# Minibinder design against a Bacteroidota immunity protein 53

A tryptophan in a loop is the most distinctive residue of this site on immunity protein 53, part of a polymorphic toxin system from Bacteroidota. Around it lie strands and loops bearing aromatic, aliphatic and charged side chains.

Target sequence: MIKWLQNWYYQLCDGEWEHQNRIRIETIDNPGWSIEIDISKCGSDILPKSWTLYELSDNNWIGFKIHDRIFYAAGDSFKLEVLISLFRELTEKGEIKEEYIWSIINSK

Starting minibinder, 77 residues: MREEEAREVVERLREDLREYFGFDEVEIKLREDGRFRVEAFRSGDGRNGAIFVMATSDDPNEAVDIVMSRVAAQLSR

In silico complex, binder last:
Amino acid sequence: MIKWLQNWYYQLCDGEWEHQNRIRIETIDNPGWSIEIDISKCGSDILPKSWTLYELSDNNWIGFKIHDRIFYAAGDSFKLEVLISLFRELTEKGEIKEEYIWSIINSK
Amino acid sequence: MREEEAREVVERLREDLREYFGFDEVEIKLREDGRFRVEAFRSGDGRNGAIFVMATSDDPNEAVDIVMSRVAAQLSR
């Protein structure tokens, strides 16, 4: 997933986007990870989605939100690659279906 | 009764976070294990990143206190 994200970022760089937009990856004190990615150059058919948390246990959870053309996602300490997988699914399918979320949260 | 009390506590938190700190989503949920989960989310604004905090406790007042403490820590960075 890291190489995929690197290639995606590189292909978005056009001399302008990368100076006004960013990818943010941070630890959060739940504990866990969060990512924030500008999707203004992704397909215009990506719909907003309010914050939704998908939780199997205190140590196995992910959540995401799509608002103002920004993808927000967070998960427990072992979900960093999973969060990038959520973003990839969004870019490739235009949405993240609940069945996809449950399939990846159960596989890890 | 306990759920109603928890909602009143969280509603006050929601009002404070929205009014003074710009949080747009604050929720409380009663989990199947009988514990309360409080979640708070603030969207980023281009300069500042988004903030997500949550806490779980048997006592909704404790969950709210933890969320406020984590919000304060995030805002002081």
């Amino acid at each position: 997933m890291i190489k995929w994200l690197q290639n995606w970022y590189y292909q978005l760089c056009d001399g302008e986007w990368e100076h006004q937009n960013r990818i943010r990856i941070e630890t959060i004190d739940n504990p866990g990870w969060s990512i924030e990615i500008d999707i203004s150059k992704c397909g215009s058919d990506i719909l907003p989605k309010s914050w939704t948390l998908y939780e199997l246990s205190d140590n196995n959870w992910i959540g995401f939100k799509i608002h103002d053309r920004i993808f927000y996602a967070a998960g427990d300490s072992f979900k960093l690659e999973v969060l990038i997988s959520l973003f990839r699914e969004l870019t490739e399918k235009g949405e993240i279906k609940e069945e996809y979320i449950w399939s990846i949260i159960n596989s890890k | 009764m306990r759920e109603e009390e928890a909602r009143e506590v969280v509603e006050r938190l929601r009002e404070d976070l929205r009014e003074y700190f710009g949080f747009d989503e604050v929720e409380i949920k009663l989990r199947e294990d009988g514990r309360f989960r409080v979640e708070a989310f603030r969207s980023g604004d281009g300069r500042n990143g988004a903030i997500f905090v949550m806490a779980t406790s048997d006592d909704p007042n404790e969950a709210v206190d933890i969320v406020m403490s984590r919000v304060a820590a995030q805002l002081s960075r």

All structures and outcomes here were computed from models of the interface, and none was measured. Each variant was built on and compared with the baseline, the best design up to that point. The starting design could not be placed on the target with confidence.

## F41L + Q74E

F41L + Q74E was predicted to be beneficial and became the baseline. The binder now had a credible pose, with its strand residue Leu41 against the target's Trp51, Lys65 and Tyr72. Glu74, in a binder helix, made no lasting contact. Leucine may have fitted among these large side chains more easily than phenylalanine, but there was no reliable earlier pose for comparison.

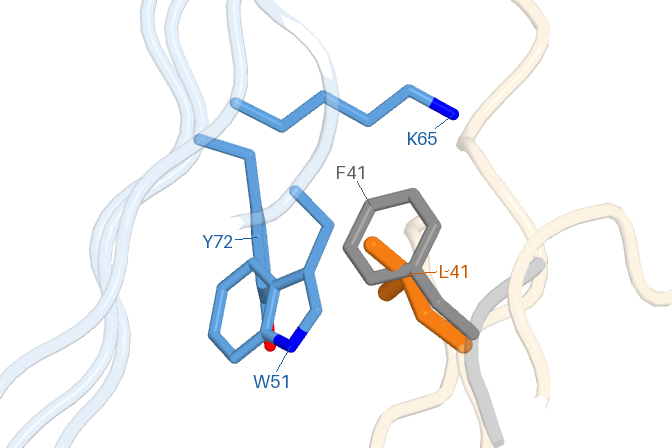
F41L near target Trp51, Lys65 and Tyr72, with the old side chain gray, the new one orange and target residues blue. Dashes in these pictures mark polar contacts in a single prediction; some don't hold up in repeat predictions, and the text doesn't count them.

## E39M + A50F

With E39M + A50F the modelled interface improved, and both mutations were kept. In a binder loop, Phe50 retained alanine's backbone hydrogen bond to target Glu36 and its contact with Tyr72, while also reaching Ser34 and Trp51. The ring plausibly covered surface that a methyl group had left open. Met39 rested against target Trp51, giving up glutamate's hydrogen bond to that residue and its contact with Leu53. Elsewhere, binder Gly44 gained a backbone hydrogen bond to target Tyr72, and binder Glu25 lost its salt bridge to Lys65.

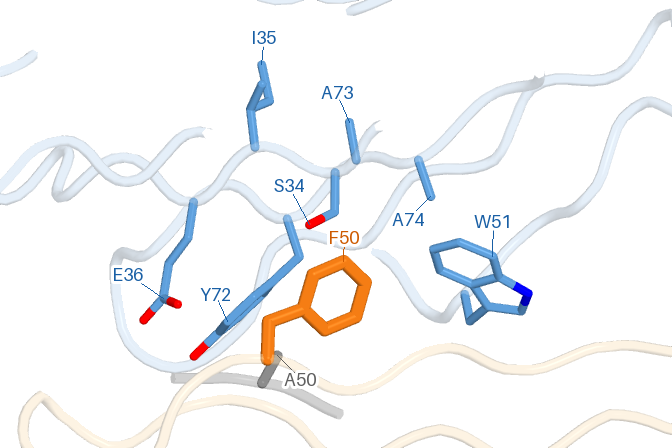
A50F with target Ser34, Glu36, Trp51 and Tyr72.

## G44K + G49F

G44K + G49F was predicted to destabilize the complex and was dropped. Lys44 preserved the backbone hydrogen bond to target Tyr72 and added some packing there. Gly49 had grazed target Arg24 and Glu36, whereas Phe49 found no consistent partner. These small changes do not explain the result, though the binder loop may have needed a backbone shape that glycine adopts more easily.

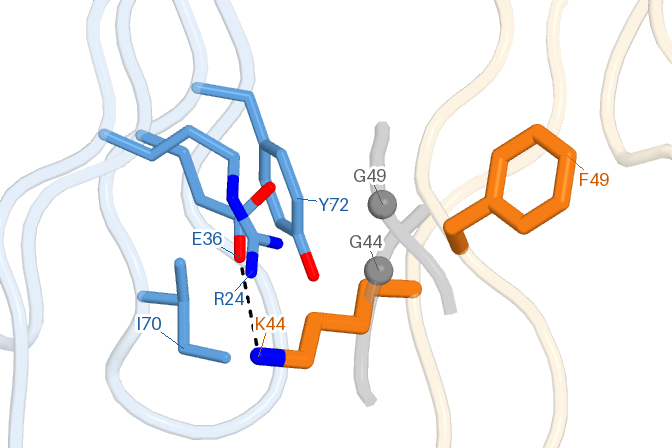
G44K and G49F with target Arg24, Glu36, Ile70 and Tyr72.

## E27H + M39E

E27H + M39E was expected to give a stronger binder and replaced the baseline. Restoring glutamate at binder position 39 recovered the hydrogen bond to target Trp51 and the contact with Leu53. A carboxylate can accept a hydrogen bond from the indole NH, which suggests that the earlier methionine had been carried along by Phe50. His27 only brushed Trp51, where Glu27 had made no regular contact. Binder Glu25 also regained its salt bridge to target Lys65, and binder Glu74 formed a hydrogen bond to the backbone of Asp29.

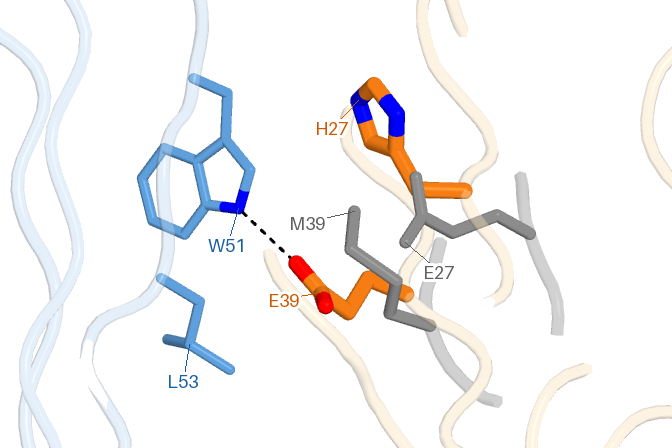
M39E and E27H with target Trp51 and Leu53.

## G44A + F52Y

The modelled interface improved with G44A + F52Y, so the pair was carried forward. Ala44 kept glycine's backbone hydrogen bond to target Tyr72 and added contact with that residue and Glu36, as though its methyl group filled a small gap. On the binder's third strand, Tyr52 lay against target Trp51, Trp61 and Ala74, just as phenylalanine had. Its hydroxyl gained no evident partner, and the two contributions could not be separated.

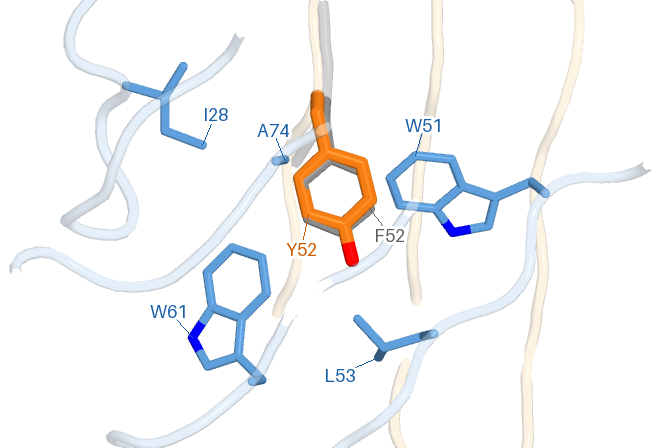
F52Y with target Ile28, Trp51, Leu53, Trp61 and Ala74.

## E25D + R31M

E25D + R31M was predicted to be strongly deleterious and was set aside. Both positions lie on the binder's first strand. The shorter Asp25 still formed the salt bridge to target Lys65. Arg31, however, had paired with target Glu55 and Asp58, which neutral Met31 hardly reached. Leaving this acidic patch short of a positive partner was the likelier cause, although binder Glu74 also lost its hydrogen bond to Asp29.

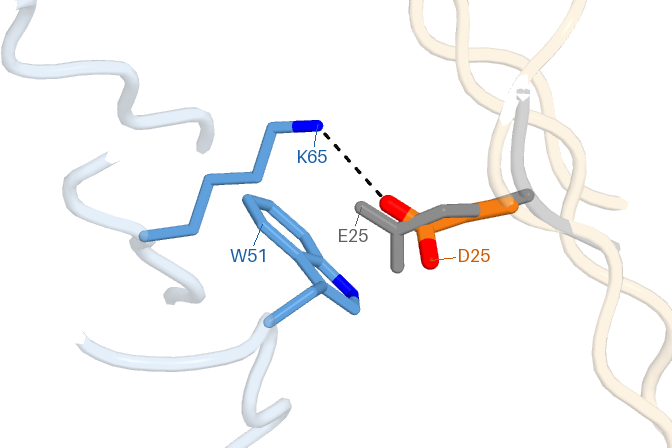
E25D with target Trp51 and Lys65.

## R70N + R77Q

R70N + R77Q was expected to make a weaker binder, and the baseline stood. From the binder's second helix, Arg70 had lain against target Asp29 and hydrogen-bonded to its backbone and to Asn30. The terminal Arg77 had hydrogen-bonded to target Thr27. Neither replacement held a contact, and the bond from binder Glu74 to Asp29 also disappeared. The shorter, neutral amides probably could not reach this part of the target.

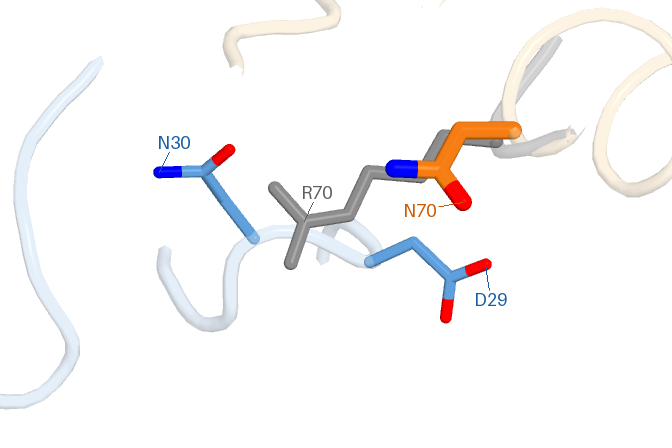
R70N with target Asp29 and Asn30.

## R37I + A44L

With R37I + A44L the modelled interface deteriorated, and neither mutation was retained. On the binder's second strand, Ile37 preserved arginine's contact with target Leu53 but could not replace its salt bridge to Glu55. Leu44 touched target His67, abandoning alanine's contacts with Glu36 and Tyr72, including the backbone hydrogen bond. The branched side chain may have displaced the loop, and either loss could have accounted for the outcome.

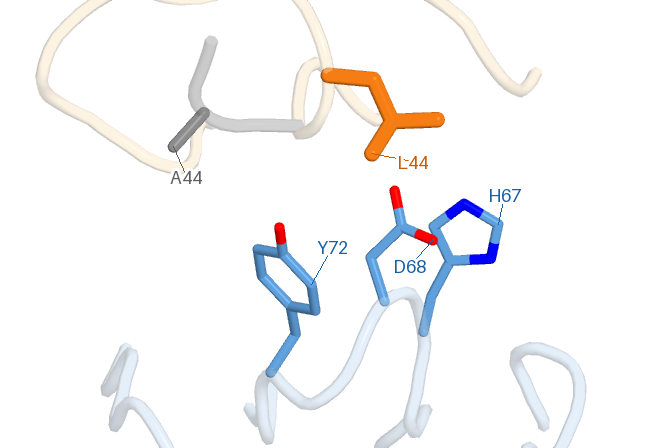
A44L with target His67, Asp68 and Tyr72, the old binder laid onto the new pose.

## L41V + S43A

L41V + S43A was predicted to destabilize the complex and was discarded. Val41 still met target Trp51, as leucine had. In the binder loop, Ala43 stayed against Tyr72 and also touched His67, but lacked the hydroxyl with which serine had hydrogen-bonded to target Lys65. Binder Glu25 gained contacts around Trp51, while Ala44 and Phe50 both lost theirs with target Glu36. Trimming the two side chains appeared to have shifted the loop's seating.

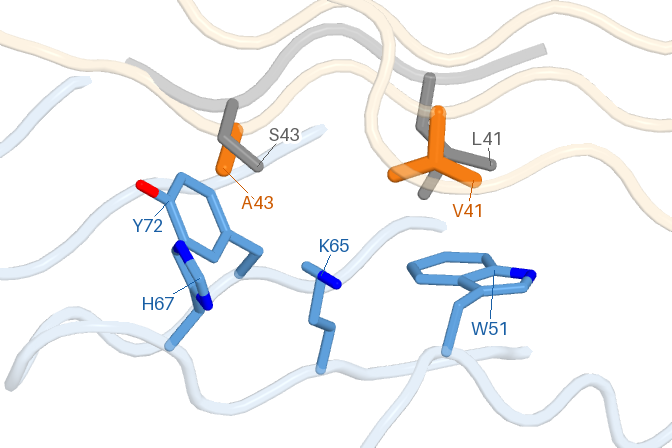
S43A and L41V with target Trp51, Lys65, His67 and Tyr72.

## Y52M + E74N

A much weaker binder was expected from Y52M + E74N, which was not adopted. Met52 still reached target Trp51 and Trp61 but lost Ala74, and a flexible chain probably filled this space less well than a flat ring. Asn74 hydrogen-bonded to target Asp29, replacing glutamate's bond to that residue's backbone. Binder Arg70 lost its own bond to that backbone, and binder Ala44 and Phe50 no longer packed with Glu36, so the disturbance spread well beyond the mutated positions.

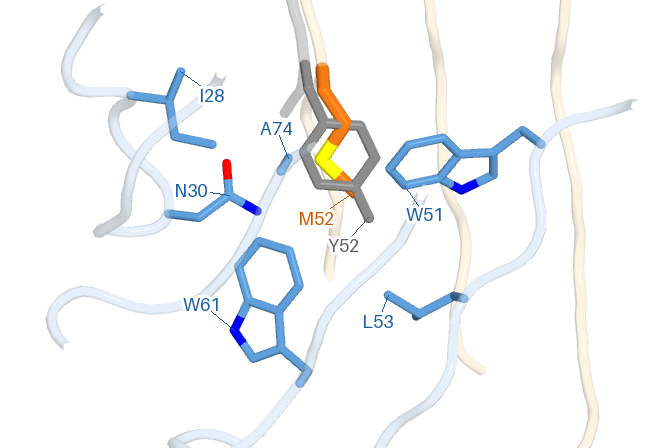
Y52M with target Ile28, Asn30, Trp51, Leu53, Trp61 and Ala74.

## P60I

P60I was predicted to be beneficial and entered the baseline. Neither proline nor isoleucine at this position in the binder's second helix made a persistent contact with the target. An effect on the helix itself was possible, but the contacts offered no explanation.

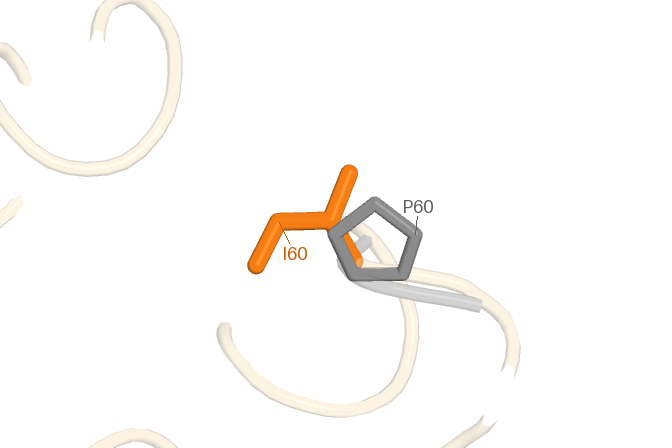
P60I, with no target residue close enough to be drawn.

## T56H + R70H

T56H + R70H was predicted to stabilize the complex, and both histidines were kept. On the binder's third strand, His56 hydrogen-bonded to target Glu55, where threonine had made no sustained contact. His70 exchanged arginine's hydrogen bonds to the Asp29 backbone and Asn30 for one to Asp29 itself, and nestled against both target residues. Binder Ala73 also came into contact with Asp29. Imidazole can donate a hydrogen bond to a carboxylate, and its compact shape may have let the helix settle closer.

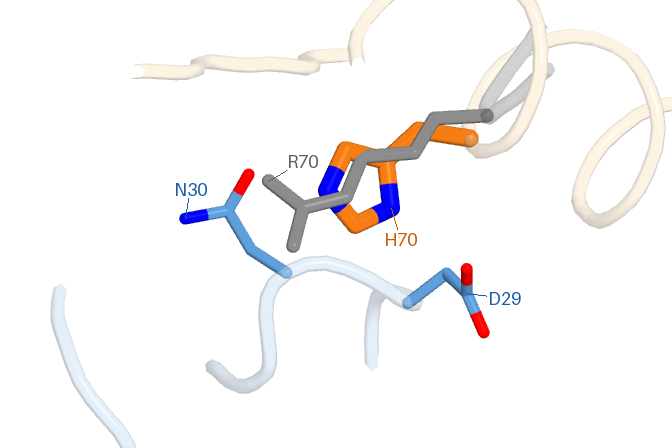
R70H with target Asp29 and Asn30.

## F50M

The modelled interface deteriorated sharply with F50M, so phenylalanine stayed. Met50 maintained the backbone hydrogen bond to target Glu36 and the contacts with Ser34 and Tyr72, but no longer packed against Trp51 or Glu36. Binder Ala44 also lost touch with Glu36, and binder Ala73 with Asp29. As a single mutation, it tied the loss to position 50 and suggested that the breadth of the ring mattered beyond hydrophobicity alone.

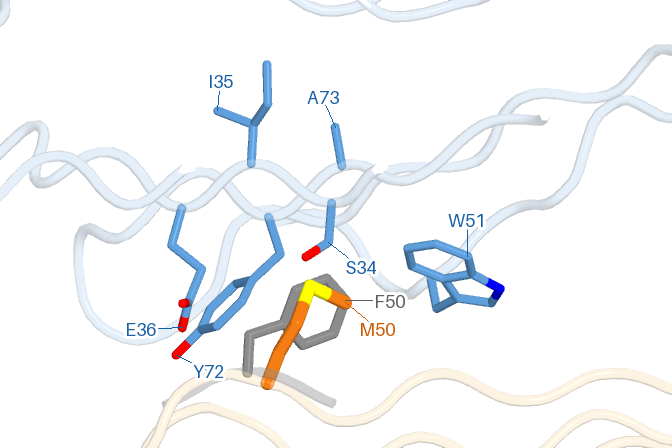
F50M with target Ser34, Glu36, Trp51 and Tyr72.

## R31K + E39P

R31K + E39P was predicted to be severely deleterious and was rejected. The complex no longer had a reliable pose. In the baseline, binder Arg31 had bridged target Glu55 and Asp58, and binder Glu39 had engaged Trp51 and Leu53. Lysine kept the charge but lacked arginine's forked hydrogen-bonding group. Proline removed both the carboxylate and a backbone NH within a strand, making it the stronger suspect, though neither mutation was tested alone.

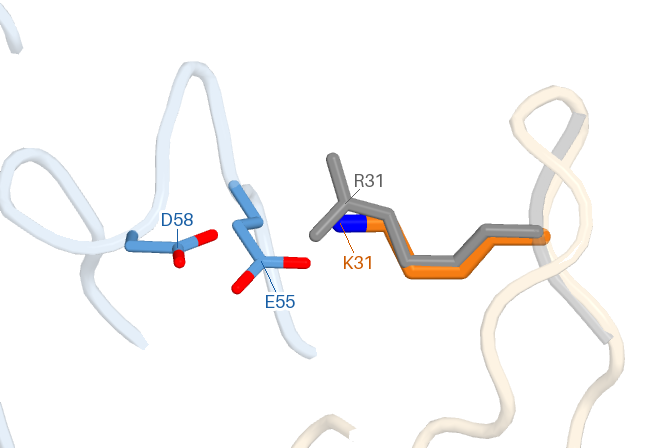
R31K with target Glu55 and Asp58, the variant laid onto the earlier design's pose.

## H56S + H70R

H56S + H70R was expected to weaken binding, leaving the baseline unchanged. Ser56 lost histidine's hydrogen bond to target Glu55, presumably because it was too short. Arg70 remained against target Asp29 and Asn30 and hydrogen-bonded to both, though it now bonded to Asp29 through the backbone. Binder Ala73 lost contact with Asp29. Since arginine was still well engaged, position 56 may have been responsible for much of the difference.

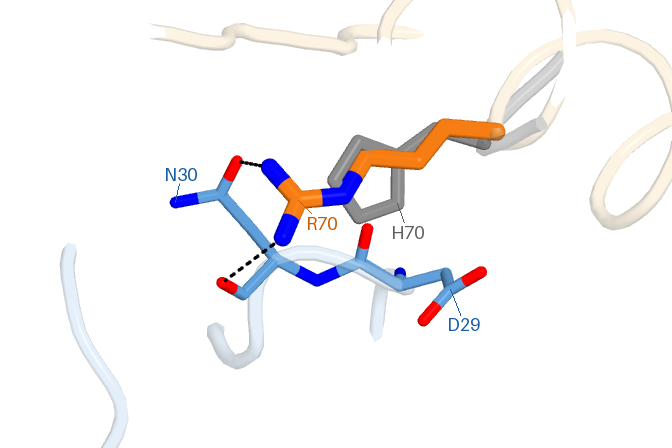
H70R with target Asp29 and Asn30.

## F50S + H70R

F50S + H70R was predicted to destabilize the complex greatly and was not kept. Ser50 retained the backbone hydrogen bond to target Glu36 and the contact with Tyr72, and added a side-chain hydrogen bond to Glu36. It lost the ring's packing with Ser34, Glu36 and Trp51, however, and binder Ala44 came away from Glu36 and Tyr72. Arg70 again engaged target Asp29 and Asn30 in place of histidine. Taken with F50M, this pointed to the missing ring as the main cost.

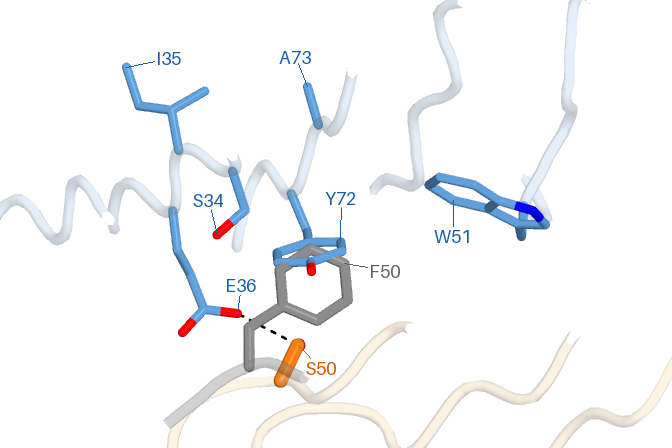
F50S with target Ser34, Glu36, Trp51 and Tyr72.

## The resulting design

The best design overall was the baseline reached with T56H + R70H. It carried E27H, F41L, G44A, A50F, F52Y, T56H, P60I, R70H and Q74E, had a confidently modelled interface, and was predicted to be a far stronger binder than the start.

Final sequence: MREEEAREVVERLREDLREYFGFDEVHIKLREDGRFRVEALRSADGRNGFIYVMAHSDDINEAVDIVMSHVAAELSR

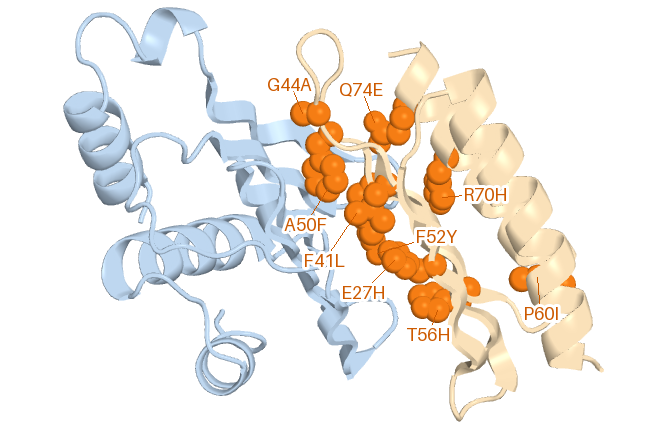
The final complex, with the target pale blue, the binder pale orange and side chains that differ from the start as orange spheres.

## What the predictions favor

The predictions favored aromatic binder residues around target Trp51: Phe50 spanning to Tyr72, and Tyr52 spanning to Trp61 and Ala74. Only position 50 was tested in isolation. Binder Leu41 added hydrophobic contact with Trp51, and Glu39 supplied a hydrogen bond acceptor. Near target Tyr72, the preferred binder loop had small residues, with Ala44 against the ring and Ser43 bonding to Lys65.

Around this core, the models favored complementary charge. Binder Arg31, Arg35 and Arg37, joined by His56, faced target Glu55 and Asp58, while binder Asp24 and Glu25 paired with Lys65. Binder Met54, His70, Ala73, Glu74 and Arg77 covered the target stretch from Thr27 to Asn30, the polar ones supplying side-chain hydrogen bonds.

The clearest change to avoid was removing the ring at binder position 50. Paired mutations also argued against methionine at 52, neutral residues at 31 and 37, bulky residues at 44 and 49, proline at 39, and shortening the side chains at 41, 43, 56 or 77.